# Interface mutations in a minibinder designed against FliS

The starting design was an 84-residue, three-helix minibinder modelled against the flagellar secretion chaperone FliS from Pseudomonadota.

Target sequence: MANKRRGANAYRSVGVSSTVPYSDSMQLIQLLFNGLVETLATAEGHFSRNDIEGKGASIERALKILGGLQSSLNFEDGKELARNLSDIYDYASRQLLKANISNNIDIIREVKSLIVEIDSAWQTLPTAINQRSVSMAS

Starting design: MSEIEEFAEEIARRAVEALRRTKRRMRRREEGEESEEEIAEALREFLFFLQFALGALYLGGDGGREFFEFFLSAYRRYMEEEEE

Predicted complex (target, then binder):
């Protein structure tokens, strides 16, 4: 709960653009992606050390964050678009379970790489939107 | 059909094609051999079009909102069609 009261810090870190509106749903999604990347990095560490308890705990946390991303698909403007990202999240979930069963760190790295691509796109969304909007207006 | 509607239709078609290619490559990865880089390439293309559409919605004013409404309508239609 204290971390949610500090949402203002996440809001301030998002932008210098005075004209970019950000919905609370988009901010929540950014927080979930950031948490997922961090959790996958933690999982990678546990796999490197063959820490069986840590592996299971970090995989479980990653799966919960992926579930949270799917729950956020109910925000009003992007519901249908976000629903189709759910197949990507399902793939990530299946691969994480496979990585845990097979003790295969390379699968963790693969999933982390894909999530980083999505996180990067979401982090740069205000800048990309502004640049593309100017280009379209011409 | 207006120029905005035609443009939105084309962007939606490309977005759905990129998403389907991503999903197909992910399935190939699970069942056979497909490189991680090929999945990432398709995913980046999908994310590019997704960002473009969301940019129009949030920063494009009335014209951008009109584009997004046409885009979303077409996107839904393409996604409802089976991969044949």
């Amino acid at each position: 709960m204290a971390n949610k009261r500090r949402g203002a810090n996440a809001y301030r870190s998002v932008g210098v653009s005075s004209t970019v509106p950000y919905s609370d749903s988009m901010q929540l999604i950014q927080l979930l992606f950031n948490g997922l990347v961090e959790t996958l990095a933690t999982a990678e560490g546990h796999f490197s050390r063959n820490d069986i308890e840590g592996k299971g705990a970090s995989i479980e946390r990653a799966l919960k964050i992926l579930g949270g991303l799917q729950s956020s698909l109910n925000f009003e403007d992007g519901k249908e678009l976000a629903r189709n990202l759910s197949d990507i999240y399902d793939y990530a979930s299946r691969q994480l379970l496979k990585a845990n069963i097979s003790n295969n760190i390379d699968i963790i790295r693969e999933v982390k790489s894909l999530i980083v691509e999505i996180d990067s796109a979401w982090q740069t969304l205000p800048t990309a939107i502004n640049q593309r909007s100017v280009s379209m207006a011409s | 059909m207006s120029e905005i509607e035609e443009f939105a239709e084309e962007i939606a078609r490309r977005a759905v094609e990129a998403l389907r290619r991503t999903k197909r490559r992910m399935r190939r990865r699970e069942e056979g051999e497909e490189s991680e880089e090929e999945i990432a390439e398709a995913l980046r293309e999908f994310l590019f079009f997704l960002q473009f559409a969301l940019g129009a919605l949030y920063l494009g004013g009335d014209g951008g909102r009109e584009f997004f409404e046409f885009f979303l309508s077409a996107y839904r239609r393409y996604m409802e069609e089976e991969e044949e």

The binder's second helix lay along FliS from Glu110 to Leu125 and beyond. Its first helix crossed target Asn84, Ile88 and Tyr91, with salt bridges to Asp87, Arg94 and Glu110, while its third covered target Glu80 and Leu81. All structures and outcomes described here came from computational prediction of the interface, not from measurement. Each candidate was built on, and compared with, the best design so far, termed the working design.

## 1. Candidate L43Y/G55Y

In the binder's second helix, Leu43 rested on target Ile118, and Gly55 grazed target Ile129. With tyrosine at both positions, the candidate ranked worse. No reliable pose emerged; the rings may have crowded the interface, but their effects could not be separated.

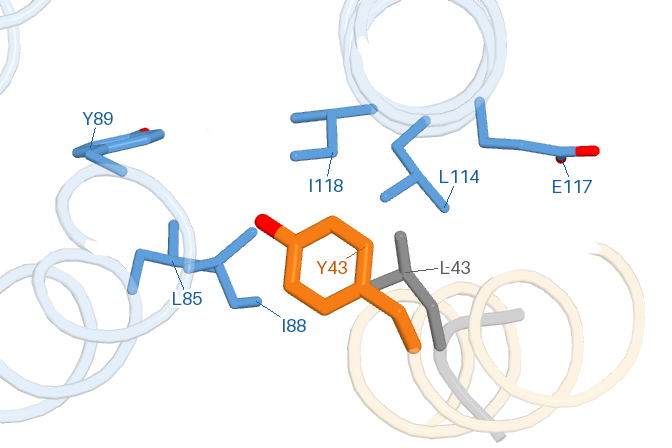
L43Y overlaid on the earlier pose near FliS Ile88, Leu114 and Ile118, with the old side chain gray, the new one orange and target residues blue. Throughout, dashed lines are the polar contacts of just the one model drawn; the text follows the consensus of the predictions, so the two can differ.

## 2. Candidate L19V/E30A/E36L/L47N

Binder Leu19 touched FliS Asn84, Glu30 met Tyr91 and Arg94, Glu36 lay against Glu110 and Leu114, and Leu47 covered Glu117, Ile118 and Ala121. Predicted affinity fell when all four were replaced. The complex could not be modelled with confidence, plausibly because a salt bridge and nonpolar packing were surrendered together.

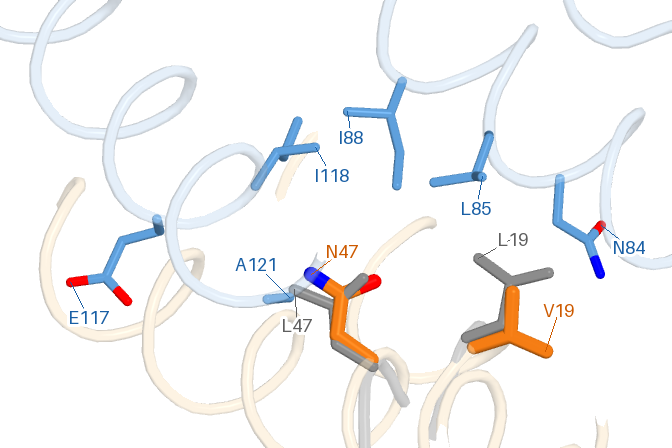
L47N and L19V with target Asn84, Ile88, Ile118 and Ala121.

## 3. Candidate Q51V

Gln51, in the binder's second helix, hydrogen-bonded to target Thr124 and the backbone of Ala121. Its replacement by valine raised predicted affinity sharply, and this became the working design. Val51 nestled against FliS Ala121, Trp122 and Leu125, while binder Leu43 gained contact with target Ile88 and Leu114. This largely hydrophobic patch apparently valued compact nonpolar packing above the glutamine's hydrogen bonds.

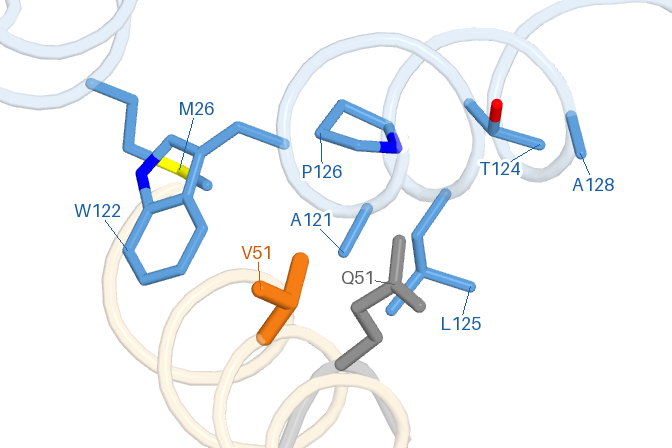
Q51V beside target Ala121, Trp122, Thr124 and Leu125.

## 4. Candidate A40R/S73D

Binder Ala40 only brushed target Leu114 and Glu117, and Ser73 had no lasting contact with FliS. The pair of mutations was computed to be favorable and was kept. Arg40 reached target Ser113 and formed a salt bridge with Glu117, whereas Asp73 remained off the interface. Charge pairing was the likelier explanation, although neither mutation was tested alone.

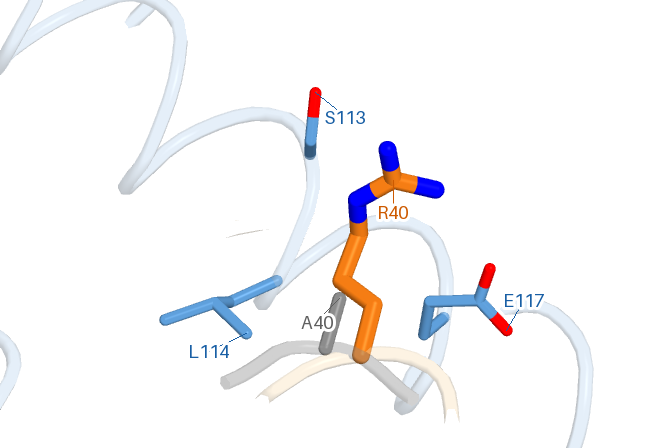
A40R with target Ser113, Leu114 and Glu117.

## 5. Candidate G55H/F68I

Binder Gly55 lay just within reach of target Leu125, and Phe68, in the third helix, leaned on target Asp77 and Leu81. This candidate ranked far worse. The binder shifted, His55 met FliS Ala128, and Ile68 held no steady contact. Losing the aromatic ring may have loosened the third helix, whose Phe71 also left target Leu81.

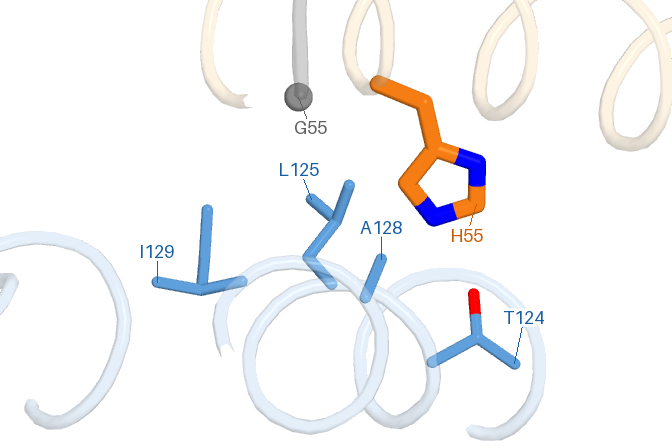
G55H among target Thr124, Leu125, Ala128 and Ile129.

## 6. Candidate G55H

Here the binder's Gly55, at the margin of target Leu125, was changed on its own. Predicted affinity fell. His55 touched FliS Leu125 and hydrogen-bonded to the Thr124 backbone, so the new contacts did not explain the decline. The steeper fall in candidate 5 suggested that F68I had carried an additional cost.

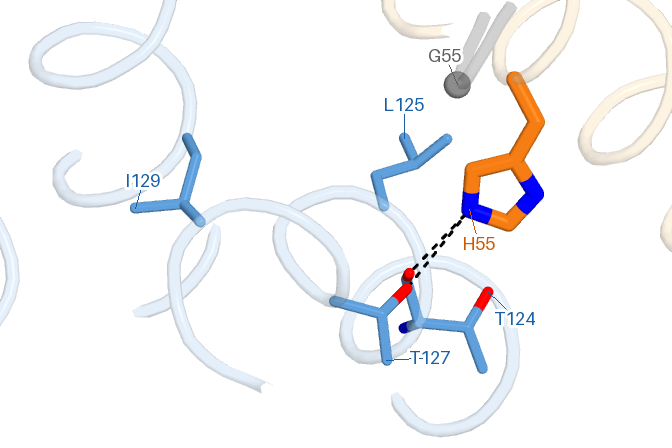
G55H near target Thr124, Leu125 and Thr127.

## 7. Candidate R65P/R76S

In the binder's third helix, Arg65 made no persistent target contact, while Arg76 formed a salt bridge with FliS Glu80. The candidate ranked better, and both mutations were carried forward. Pro65 stayed clear of the target and Ser76 scarcely reached its Glu80. Binder Phe46 now met target Leu81 and Leu85 as Phe68 and Phe71 withdrew from Leu81, a repacking that may have outweighed the lost salt bridge.

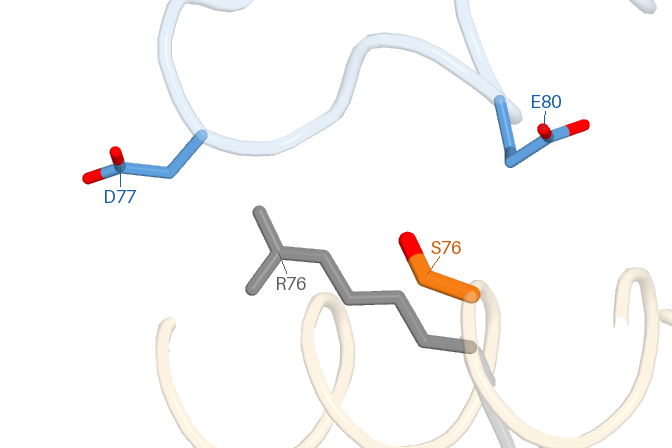
R76S opposite target Asp77 and Glu80.

## 8. Candidate L54F/L57A

Binder Leu54 sat against target Trp122 and Leu125; Leu57 did not engage FliS. Predicted affinity was essentially unchanged, so the working design stood. Phe54 preserved the leucine's contacts and extended to target Val20 and Pro21, but binder Leu50 lost target Leu85. The gains and losses may have cancelled.

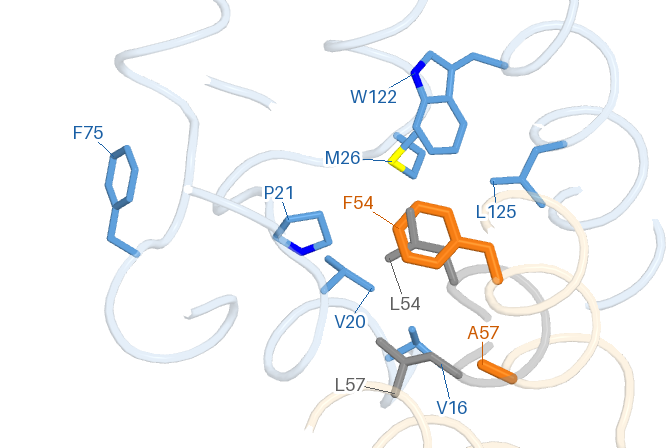
L54F and L57A with target Val20, Pro21, Trp122 and Leu125.

## 9. Candidate L72F

Leu72, on the binder's third helix, contacted Asp77 and Gly78 in a FliS loop. Phenylalanine here was computed to be strongly unfavorable. The ring lay against target Glu80 instead, suggesting that it was too bulky to fit the loop as leucine had.

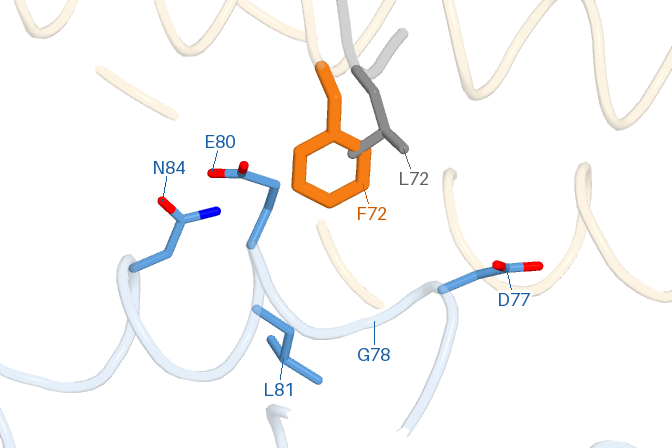
L72F with target Asp77, Gly78, Glu80 and Leu81.

## 10. Candidate R29V/M79R

Binder Arg29 paired with target Glu110, and Met79 made glancing contact with target Asn84. Mutating both lowered predicted affinity steeply and left the pose uncertain. Valine could not preserve the salt bridge, but the arginine introduced at position 79 may also have contributed.

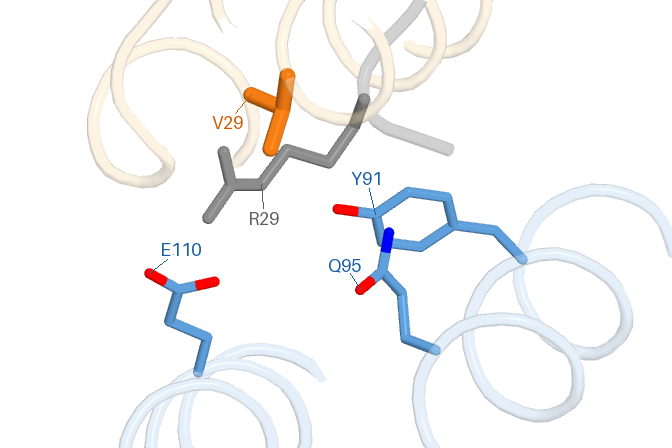
R29V near target Tyr91, Gln95 and Glu110.

## 11. Candidate L19M/L50V/G55H/Y58E

Binder Leu19 contacted FliS Asn84, Leu50 covered Leu81 and Leu85, Gly55 skimmed Leu125, and Tyr58 rested on Tyr22. Predicted affinity rose, and all four mutations entered the working design.

Met19 added contact with target Ile88, and Val50 lay between target Leu81 and Trp122. His55 hydrogen-bonded to the FliS Thr124 backbone and packed against Leu125 and Pro126, while Glu58 hydrogen-bonded to both the backbone and side chain of Thr127. Because G55H alone had been unfavorable, the histidine may have needed these partners, perhaps Glu58 especially, though no single mutation could be credited.

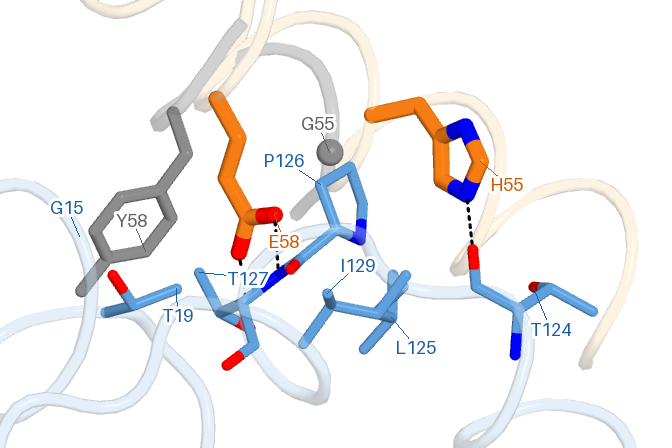
Y58E and G55H along target Thr124, Leu125, Pro126 and Thr127.

## 12. Candidate L57H/F71N

Binder Leu57 had no stable target contact, and Phe71 only grazed FliS Leu81. The double mutant ranked much worse. Neither new residue engaged the target, yet binder His55 and Glu58 lost their hydrogen bonds to its backbone. The original hydrophobic residues may have supported the binder's own fold and thereby positioned the second helix.

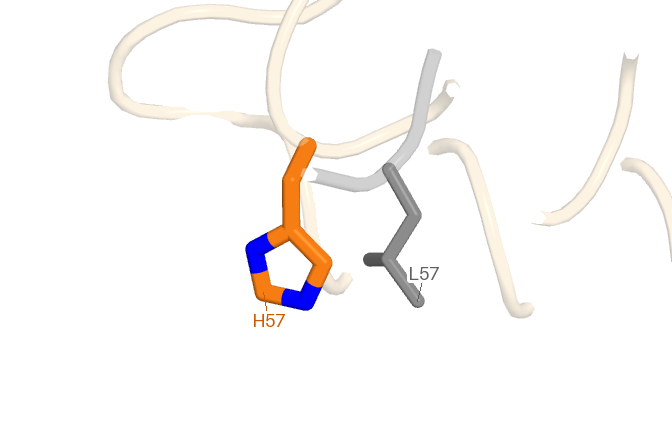
L57H, with the old binder overlaid on the new pose and no target residue near enough to draw.

## 13. Candidate V51P

Binder Val51 fitted against target Ala121 and Trp122. With proline in its place, predicted affinity dropped sharply. The pose moved, Pro51 retained only a faint contact with FliS Ala121, and the hydrogen bonds to the Thr124 and Thr127 backbones disappeared. Proline lacks an amide hydrogen and probably distorted the second helix.

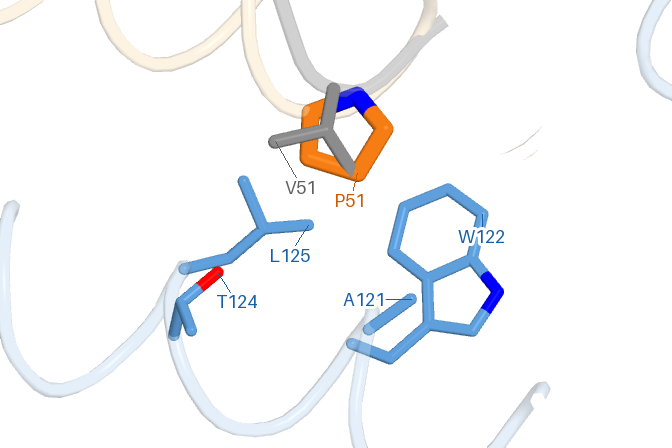
V51P with target Ala121, Trp122 and Leu125.

## 14. Candidate L54F/M79R

The binder's Leu54 contacted target Trp122 and Leu125, and its Met79 lay on target Glu80. The combination was computed to be unfavorable. Phe54 exchanged FliS Trp122 for Val20, and Arg79 formed salt bridges with FliS Glu80 and Asp87. These gains apparently failed to offset the loss of binder Glu58's hydrogen bonds to target Thr127.

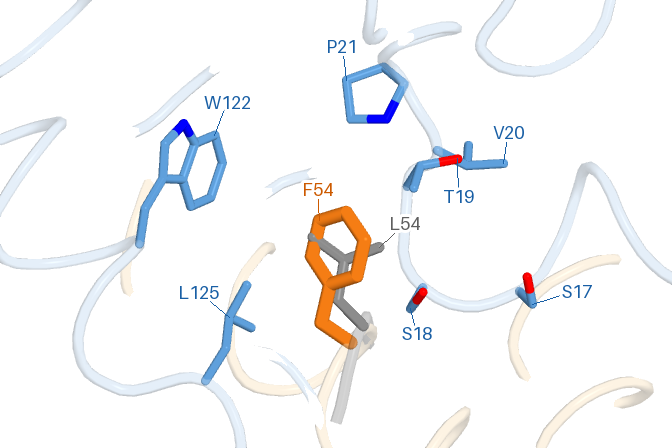
L54F near target Val20, Trp122 and Leu125.

## 15. Candidate R29E/R44K/V51Y/E58T

Binder Arg29 and Arg44 paired with target Glu110 and Glu117, respectively; Val51 met target Ala121 and Trp122, and Glu58 bonded to Thr127. The candidate ranked far worse and yielded no dependable pose. Repulsion from FliS Glu110 and crowding by the tyrosine were both plausible causes, but neither was isolated.

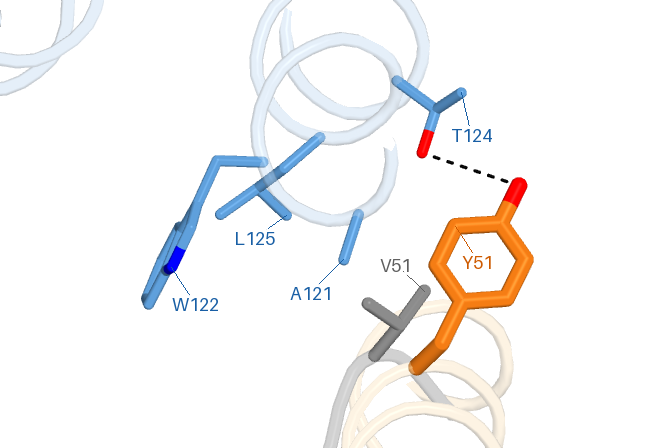
V51Y with target Ala121, Trp122, Thr124 and Leu125.

## 16. Candidate M79R

Binder Met79, which lay against target Glu80, was now replaced alone. Predicted affinity declined. Arg79 made a salt bridge with that glutamate, but binder Leu72 left target Gly78, and binder Glu58 again lost target Thr127. The arginine may have nudged the binder away from more useful contacts, which could also account for candidate 14 without implicating Phe54.

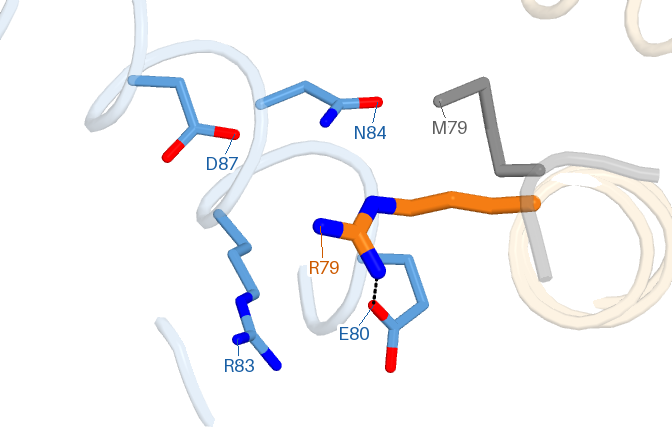
M79R facing target Glu80, Asn84 and Asp87.

## 17. Candidate L54N

Binder Leu54 covered FliS Trp122 and Leu125. Substituting asparagine was computed to be highly unfavorable. The binder moved, Asn54 kept only target Leu125, and neighboring Val51 and His55 lost contacts as well. Since phenylalanine had been tolerated in candidate 8, this position appeared to need a sizeable nonpolar side chain.

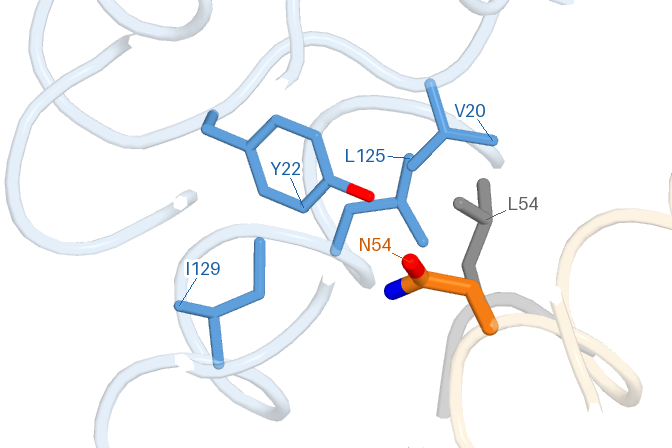
L54N near target Val20, Tyr22 and Leu125, with the old binder overlaid on the new pose.

## 18. Candidate E30K/R40S/L43Q/F68E

Binder Glu30 met FliS Tyr91 and paired with Arg94, and Arg40 spanned Ser113, Leu114 and Glu117. Binder Leu43 lightly touched the surface around target Ile88 and Ile118, while Phe68 contacted target Val20. Predicted affinity fell greatly, and no trustworthy pose was obtained. A positive charge facing target Arg94 and the loss of hydrophobic side chains could each have contributed.

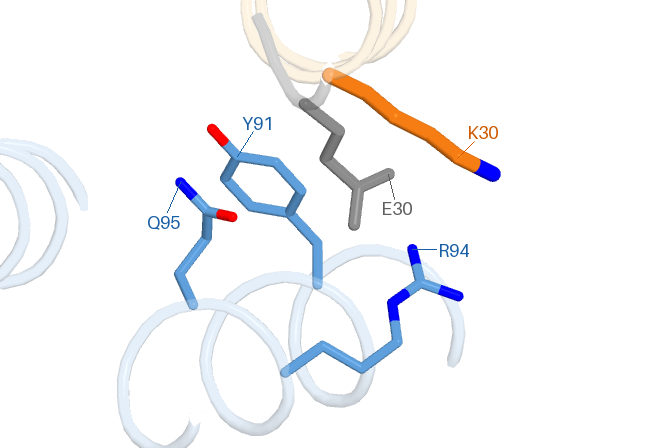
E30K opposite target Tyr91, Arg94 and Gln95.

## The best design and the preferences of FliS

Candidate 11 was the best overall, ranking far better than the start with a confidently predicted interface. It carried L19M/A40R/L50V/Q51V/G55H/Y58E/R65P/S73D/R76S.

Final design: MSEIEEFAEEIARRAVEAMRRTKRRMRRREEGEESEEEIREALREFLFFVVFALHALELGGDGGPEFFEFFLDAYSRYMEEEEE

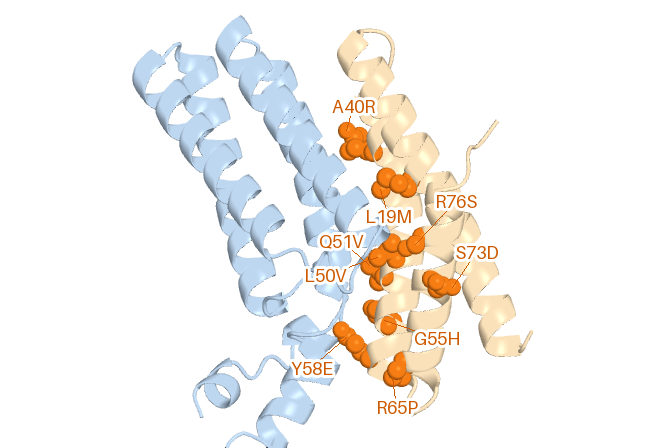
The final complex, with FliS pale blue, the binder pale orange and side chains that differ from the start shown as orange spheres.

The predictions favored a hydrophobic second helix, with binder Phe46, Leu47, Val50, Val51 and Leu54 covering target Leu81, Ile118, Ala121, Trp122 and Leu125. The clearest preferences were for compact valine at binder position 51, a sizeable nonpolar residue at 54, and leucine over phenylalanine at 72.

Around this core, the favored design placed binder arginines 29, 40 and 44 near target Glu110 and Glu117, Lys23 opposite target Asp87, and Glu30 opposite target Arg94. Binder His55 and Glu58 supplied hydrogen bonds to target Thr124 and Thr127, although the histidine was favored only in combination.

The predictions argued against proline at binder position 51, asparagine at 54 and arginine at 79, despite the salt bridge it offered. Less directly, they discouraged reversing paired charges, removing Phe68, or making Leu57 and Phe71 polar.